# Nanobody substitutions against a pterin pyrophosphokinase, one question at a time

The target is 2-amino-4-hydroxy-6-hydroxymethyldihydropteridine pyrophosphokinase from Oceanospirillaceae.

Target sequence: MMNYYLIGLGSNIQPERNITMARKEIAQHVDILNHSPVLINPPCGHTFQFTFHNQILLIHSLQTATDLKAVFEAIEVRLGREAKCPERRFKDRPIDIDILTQANTAKDALSTALKETYNQTIMQDWKIATAY

Starting nanobody, the first reference, numbered straight along the chain: QVQLVESGGGLVQPGGSLRLSCAASGSDSIFQIMGWYRQAPGEQRESVASMSDKGRASYADSVKGRFTISRDNAKNTVALQMNSLKPEDTAVYYCHAFLLLRGGNAEYWGQGTQVTVSS

Predicted complex (target, then binder):
Amino acid sequence: MMNYYLIGLGSNIQPERNITMARKEIAQHVDILNHSPVLINPPCGHTFQFTFHNQILLIHSLQTATDLKAVFEAIEVRLGREAKCPERRFKDRPIDIDILTQANTAKDALSTALKETYNQTIMQDWKIATAY
Amino acid sequence: QVQLVESGGGLVQPGGSLRLSCAASGSDSIFQIMGWYRQAPGEQRESVASMSDKGRASYADSVKGRFTISRDNAKNTVALQMNSLKPEDTAVYYCHAFLLLRGGNAEYWGQGTQVTVSS
């Protein structure tokens, strides 16, 4: 059973509030063991006008990744994720909650390469030391 | 320095019971996760059971209903009551603990205790 996960949070609508509320909601379903500093990404290009905040959580849960994804999607809906539509690619996001890695130990979850540049930046700054 | 010490392993007949215990020394902090892993010869180490400092327990499907994990947070101990033991439960059992320290995350492992289920 893989019990350790890295979870990515992202928000560009009231991001301090929505990331804090997301952590509170998530903690009702899993054990949050640690959380990264929040990375603040200023708007760039012509896609978004608002600052994104991103954070990574280290969590522990007995639930499968499939069950956790359903829990996280329900939290996104409760916190106001807009319905999917063809034009929504330019719409702001109250909260996104993504499973980034899963592993049998915290060390393995923390050492798995991440895909998105902003998550890679967080991991470089976060530099979690794991004892033997 | 933190040390985890297991006890309670041994030889038991199929259908029998054992109780594993693990005591942590060298830390005054309550561990966020304590639990048990096992490894049989030629197999990957697998999680068996774990419990958070808030009492949330988890179990591998292969042991649900037969094994019970418990903790004493004041003593930094974790125990695994193993009932209805089967030959496939034969393995080295390792105590595991996770602790968030000021300088980062820390994981600790015991040296392991052998459990053998055999006629």
């Amino acid at each position: 059973m893989m019990n350790y996960y890295l979870i990515g949070l992202g928000s560009n609508i009231q991001p301090e509030r929505n990331i804090t509320m997301a952590r509170k909601e998530i903690a009702q379903h899993v054990d949050i063991l640690n959380h990264s500093p929040v990375l603040i990404n200023p708007p760039c290009g012509h896609t978004f006008q608002f600052t994104f905040h991103n954070q990574i959580l280290l969590i522990h849960s007995l639930q499968t990744a499939t069950d956790l994804k359903a829990v996280f999607e329900a939290i996104e809906v409760r916190l106001g994720r807009e319905a999917k539509c063809p034009e929504r690619r330019f719409k702001d996001r109250p909260i996104d909650i993504d499973i980034l890695t899963q592993a049998n130990t915290a060390k393995d979850a923390l050492s798995t390469a991440l895909k998105e540049t902003y998550n890679q930046t967080i991991m470089q700054d976060w530099k979690i030391a794991t004892a033997y | 320095q933190v040390q985890l010490v297991e006890s309670g392993g041994g030889l038991v007949q199929p259908g029998g019971s054992l109780r594993l215990s693990c005591a942590a020394s060298g830390s005054d902090s309550i561990f966020q996760i304590m639990g048990w892993y096992r490894q049989a010869p030629g197999e990957q180490r697998e999680s068996v059971a774990s419990m958070s400092d808030k009492g949330r327990a988890s179990y591998a499907d292969s042991v649900k209903g037969r094994f019970t994990i418990s903790r004493d947070n004041a003593k930094n101990t974790v125990a695994l009551q193993m009932n209805s033991l089967k030959p496939e439960d034969t393995a080295v059992y390792y105590c595991h603990a996770f602790l968030l320290l000021r300088g980062g995350n820390a994981e600790y492992w015991g040296q392991g205790t052998q459990v053998t289920v055999s006629s």

Every structure and every change in binding described here is computed, not measured.

## 1. S50R

Q: S50 sits in CDR2 of the binder, where it hydrogen-bonds to the target's H60. What happens if S50R puts a long, positively charged side chain there?

A: The variant is predicted to be strongly deleterious, and the reference stays as it is. The model settles on no reliable placement, so no new contacts can be read. A likely reason is size: arginine is far bulkier than serine, and the spot beside H60 may lack room.

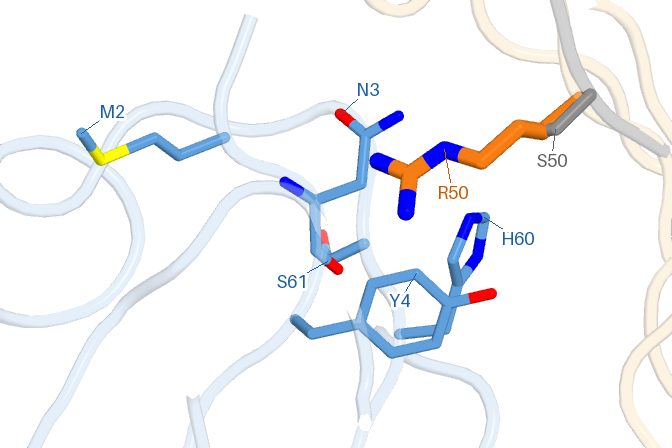
S50R laid onto the earlier design's pose, with the old side chain gray, the new one orange and target residues M2, N3, Y4, H60 and S61 blue. Each close-up shows one of several predicted models, with close polar atoms joined by dashes; the text counts only contacts that most of the models share.

## 2. S50N

Q: The same serine, with the same hydrogen bond to the target's H60, now meets a gentler change. Does S50N, polar and uncharged, fare differently?

A: It is also computed to be highly unfavorable, and the reference is kept. Again the modelled pose is too uncertain to interpret. Asparagine is smaller than arginine but still larger than serine, so limited space remains a plausible explanation.

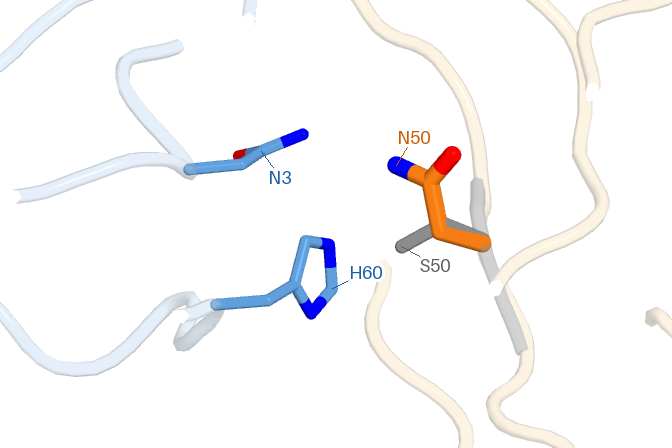
S50N beside target residues N3 and H60.

## 3. S58E

Q: S58, at the far end of CDR2, rests against the target's L62. The target's acidic D31 is not far away. What should we expect of S58E, which brings in a negative charge?

A: The substitution is predicted to stabilize the complex by a large margin, so S58E is carried forward. E58 lies close to D31, a pairing of like charges that should count against it. Yet its side chain also hydrogen-bonds to S61 and to the backbone of L62, and it packs against both residues. Elsewhere, H96 gains a hydrogen bond to Y4, while S50 loses its bond to H60. Probably the longer, polar side chain earns more from its new partners than the nearby acid costs.

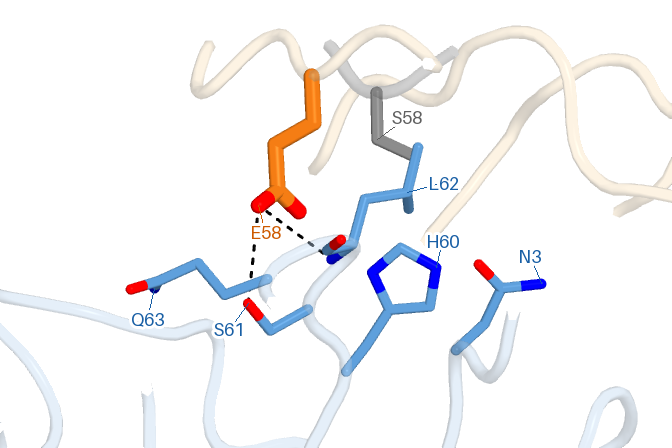
S58E beside target residues N3, H60, S61, L62 and Q63.

## 4. Q32E/G104L

Q: In CDR1, the side chain of Q32 hydrogen-bonds to the backbone of the target's L33. In CDR3, the binder's G104 only grazes I128 and T130. What if Q32E and G104L arrive together?

A: The pair is predicted to destabilize the complex severely, and neither substitution is kept. There is no trustworthy pose to show where the new side chains go. Q32E adds a charge and G104L adds greasy bulk; either could be at fault, and this variant cannot separate them.

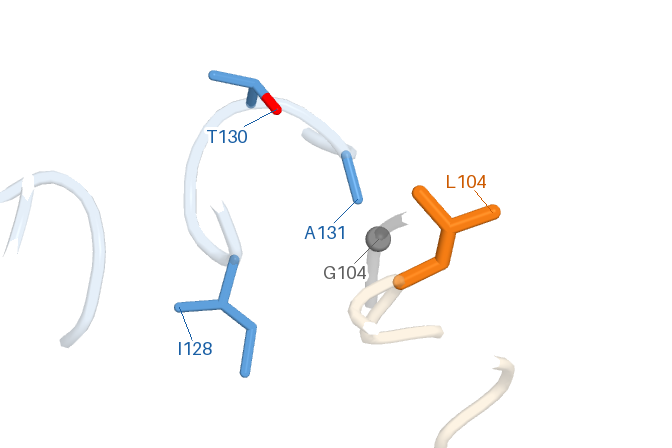
G104L beside target residues I128, T130 and A131.

## 5. S50A/F98N

Q: S50 now makes only slight contact with the target's H60 and L62. F98, in CDR3, packs on Y4, L33, L58 and A106. How does the reference take S50A and F98N at once?

A: The double variant is predicted to be deleterious, and the reference is unchanged. A50 touches its neighbors as lightly as S50 did, whereas N98 keeps only faint contact with Y4, L33 and A106. L100 also stops packing on N34, though N105 gains a hydrogen bond to that residue. The contacts point toward F98N, since a smaller, polar side chain suits a nonpolar patch poorly, but the pair leaves this unproven.

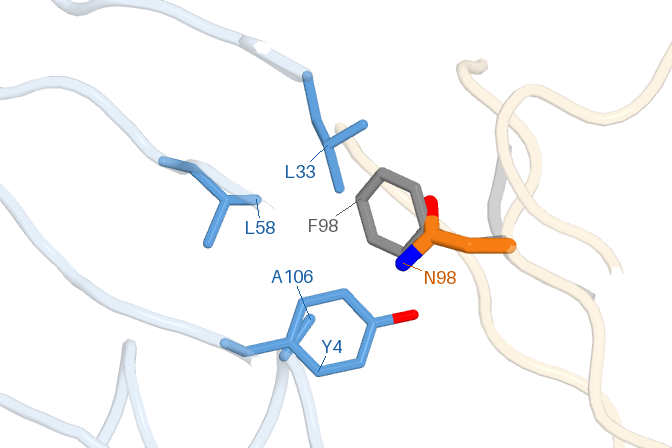
F98N beside target residues Y4, L33, L58 and A106.

## 6. Q32Y

Q: Take Q32 alone, with its side-chain hydrogen bond to the backbone of the target's L33. Can the large aromatic ring of Q32Y take its place?

A: Apparently not: the variant is computed to be highly unfavorable, and Q32 stays. The prediction gives no dependable contacts for Y32. Tyrosine differs from glutamine in both shape and bulk, so it may fail to renew the bond to L33.

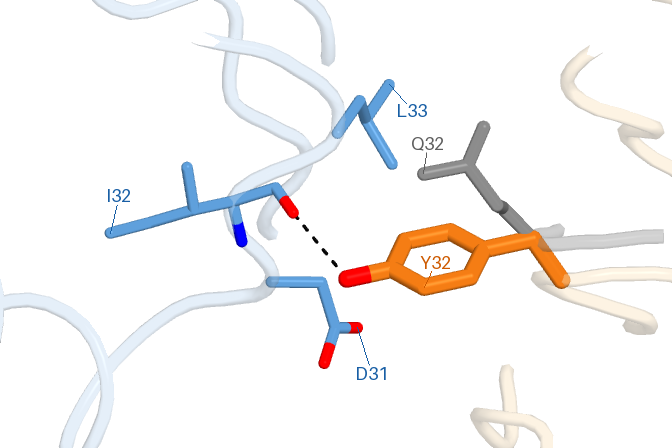
Q32Y beside target residues D31, I32 and L33.

## 7. E107K

Q: The binder's E107, in CDR3, packs on the target's T105 and A106, and its side chain hydrogen-bonds to the backbone of A106 and K107. What does reversing its charge with E107K do?

A: It is predicted to be strongly deleterious, and the reference holds. No firm pose emerges. One probable cause is charge: the new lysine would sit near the target's own K107, setting positive against positive.

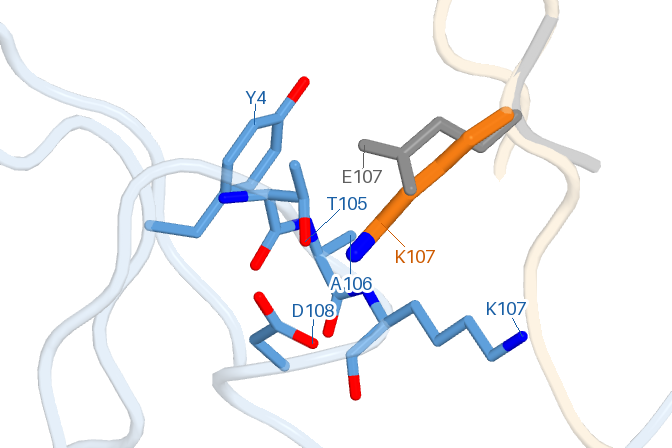
E107K laid onto the earlier design's pose, beside target residues Y4, T105, A106, K107 and D108.

## 8. I33T

Q: I33, in CDR1, packs on D31, L33 and H60 of the target. Will the smaller, more polar side chain of I33T do the same job?

A: The substitution is predicted to destabilize the complex by a wide margin, so I33 remains. The model cannot place the variant with confidence. Threonine offers less nonpolar surface than isoleucine, which may weaken the packing here.

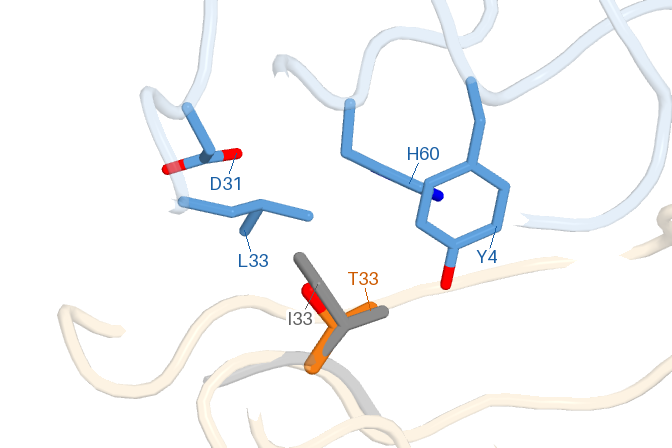
I33T laid onto the earlier design's pose, beside target residues Y4, D31, L33 and H60.

## 9. F98W

Q: F98 still packs on the target's Y4, L33, L58 and A106. If an aromatic ring works there, would the larger one in F98W work better?

A: This variant is computed to be very unfavorable, and F98 is retained. Its pose is too unsure to yield contacts. Tryptophan keeps the aromatic character but adds bulk, so crowding is a reasonable guess.

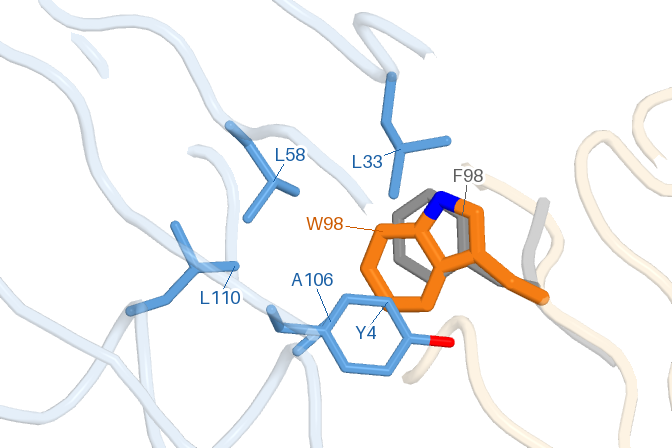
F98W beside target residues Y4, L33, L58, A106 and L110.

## 10. F98V

Q: Now go the other way at that position. F98V stays nonpolar but gives up the ring that packs on Y4, L33, L58 and A106. Is greasiness enough?

A: The variant is predicted to be deleterious, though less drastically than F98W, and the reference stands. V98 keeps only a light touch on Y4. E107 gains a hydrogen bond to Y4, but S52 loses one to D31. Valine is probably too small to cover the patch that phenylalanine fills.

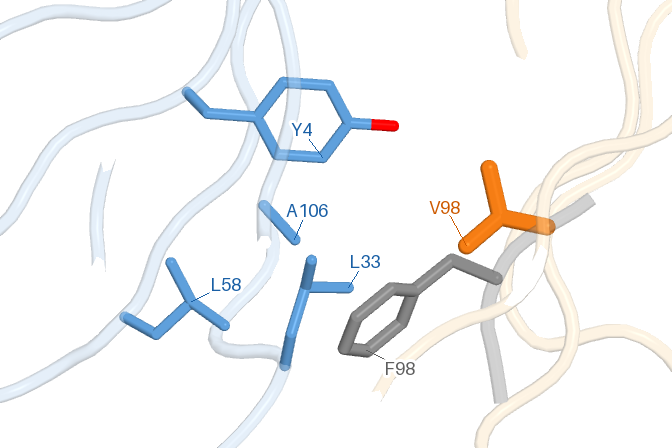
F98V beside target residues Y4, L33, L58 and A106.

## 11. L100W

Q: L100, also in CDR3, packs on the target's N34 alone. What might the broad aromatic side chain of L100W find there?

A: The substitution is predicted to be beneficial, and L100W joins S58E in the reference. W100 still packs on N34 and now reaches L58, L110 and W126 as well. I33 loses its packing on D31, an apparently affordable cost. The likely gain is the larger nonpolar, aromatic surface laid against nonpolar neighbors.

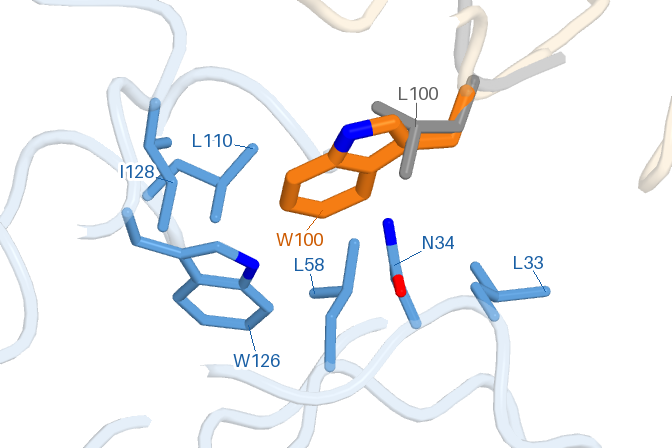
L100W beside target residues L33, N34, L58, L110, W126 and I128.

## 12. H96I

Q: H96, in CDR3, hydrogen-bonds to the target's Y4. Does the complex need that bond, or will the nonpolar H96I serve?

A: The variant is predicted to be roughly neutral, so the reference keeps H96. I96 has no lasting contact with the target, as its side chain cannot hydrogen-bond. Other contacts shift in both directions: I33 packs on D31 again and R56 bonds to the backbone of H29, while Y37 and R45 lose their hydrogen bonds to N104. These changes may offset one another.

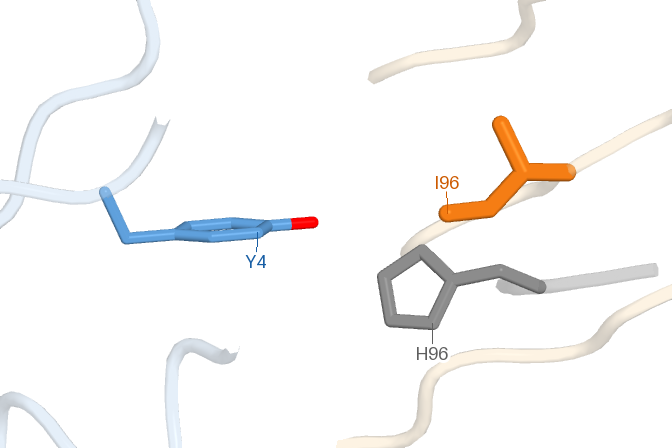
H96I beside target residue Y4.

## 13. G103E/G104Q

Q: The binder's G103 and G104 are neighbors in CDR3, and neither has a steady contact with the target. What can G103E and G104Q add together?

A: The pair is computed to be favorable, and both substitutions enter the reference. E103 merely brushes T130, A131 and Y132, and Q104 finds no stable partner. I33 packs on D31, S47 packs on L62, and R56 hydrogen-bonds to the backbone of H29, but these same gains accompanied the neutral H96I. The contacts therefore do not explain the improvement, nor show which substitution matters.

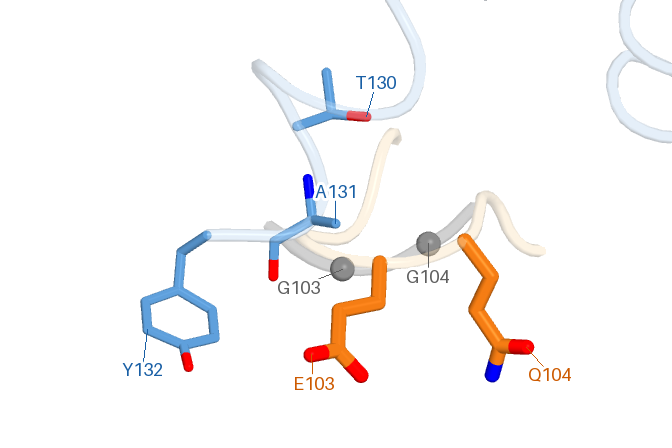
G103E and G104Q, with the old binder laid onto the new pose, beside target residues T130, A131 and Y132.

## 14. E58S/W100L

Q: E58 hydrogen-bonds to S61, Q63 and the backbone of L62, despite lying near D31. W100 packs on N34, L58, L110, W126 and T130. What if E58S and W100L restore the starting residues at both positions, leaving E103 and Q104 in place?

A: The double variant is predicted to be strongly deleterious, and the reference keeps E58 and W100. S58 retains only packing on L62, L100 only packing on N34, and the whole pose shifts. Losing polar contacts at one site and aromatic surface at the other is the probable reason, though their shares cannot be divided here.

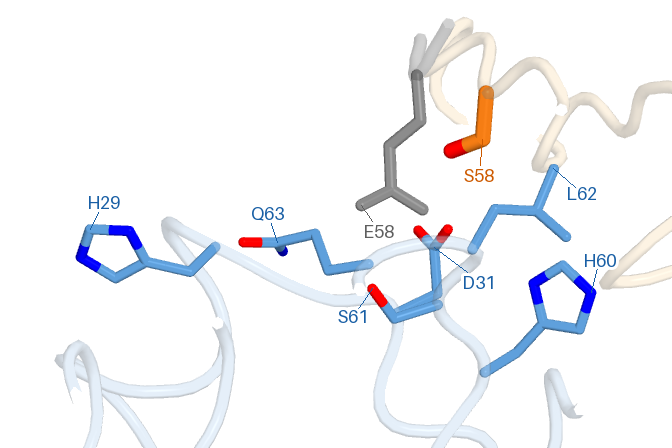
E58S beside target residues H29, D31, H60, S61, L62 and Q63.

## 15. S52A/F98S

Q: S52, in CDR2, hydrogen-bonds to the target's D31 and packs on it. F98 packs on Y4, L33 and A106. How much do S52A and F98S cost together?

A: The pair is predicted to destabilize the complex heavily, and the reference is unaltered. A52 still packs on D31 but loses the hydrogen bond, while S98 just grazes Y4. W100 also gives up its packing on N34 and W126. Serine is small and polar, a weak stand-in for phenylalanine, yet the blame may be shared with S52A.

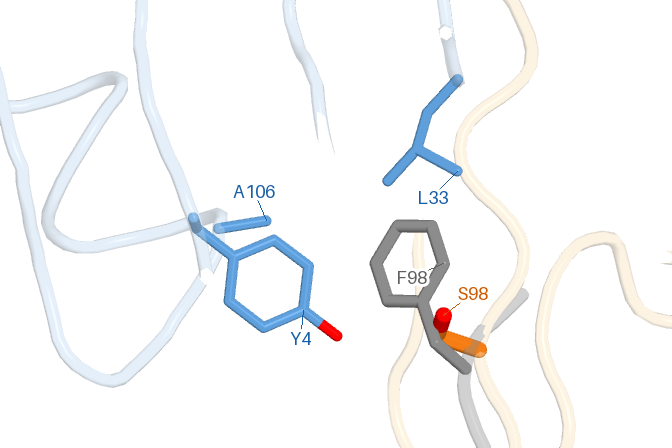
F98S beside target residues Y4, L33 and A106.

## 16. R56G

Q: R56, in CDR2, forms a salt bridge with the target's D31, hydrogen-bonds to the backbone of H29, and packs on H29 and V30. What is left when R56G removes the side chain?

A: The variant is predicted to be deleterious, and R56 stays. G56 has no lasting contact with the target, the pose shifts, and E58 loses its hydrogen bond to S61. The simplest inference is that glycine cannot replace the positive charge facing D31.

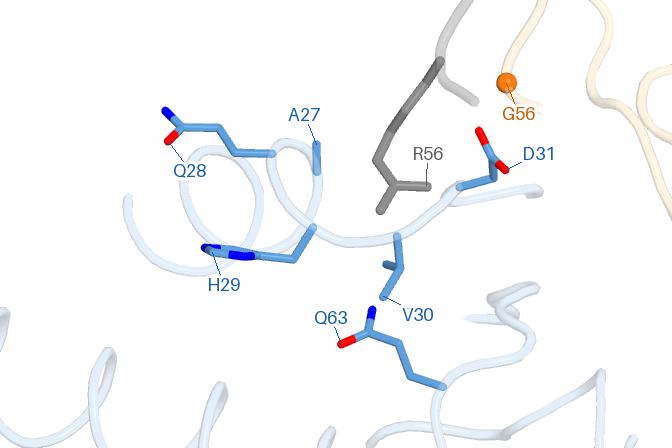
R56G beside target residues A27, Q28, H29, V30, D31 and Q63.

## What this target wants from a binder

The overall best is the reference carrying S58E, L100W, G103E and G104Q, predicted to be far better than the starting design.

Final nanobody: QVQLVESGGGLVQPGGSLRLSCAASGSDSIFQIMGWYRQAPGEQRESVASMSDKGRAEYADSVKGRFTISRDNAKNTVALQMNSLKPEDTAVYYCHAFLWLREQNAEYWGQGTQVTVSS

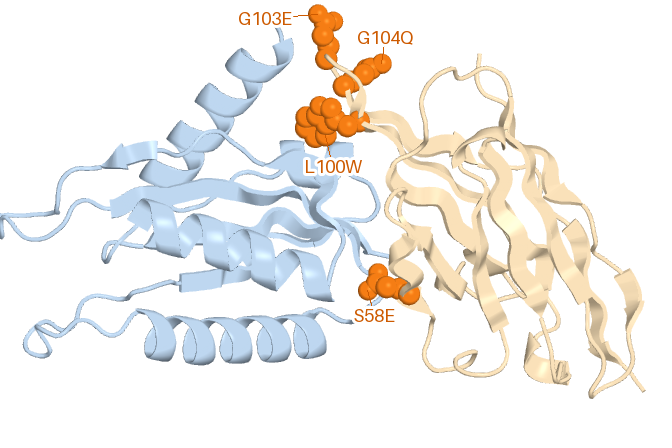
The whole final complex, with the target pale blue, the binder pale orange, and the side chains that differ from the start shown as orange spheres.

Q: So what do the predictions favor?

A: At the center, they favor phenylalanine at 98, against Y4, L33 and A106. Tryptophan and valine each do worse alone, and asparagine and serine do worse in pairs. Position 100 favors a broad aromatic side chain over N34, L58, L110 and W126, and position 33 favors isoleucine over threonine.

Around D31, the predictions favor a positive charge at 56. Position 58 favors glutamate, which reaches S61 and L62 even with D31 close by. At 52, serine's hydrogen bond to D31 looks useful, but its loss was tested only alongside F98S.

Position 32 favors glutamine, bonded to the backbone of L33, and position 107 favors an acid near the target's K107. Position 50 is best kept small, since arginine and asparagine both fail there in the model. Position 96 seems tolerant, at least of isoleucine. Glutamate at 103 and glutamine at 104 help as a pair, for reasons the contacts leave open.

What to avoid, then, is bulk at 50, a lysine at 107, and any trade of the phenylalanine at 98.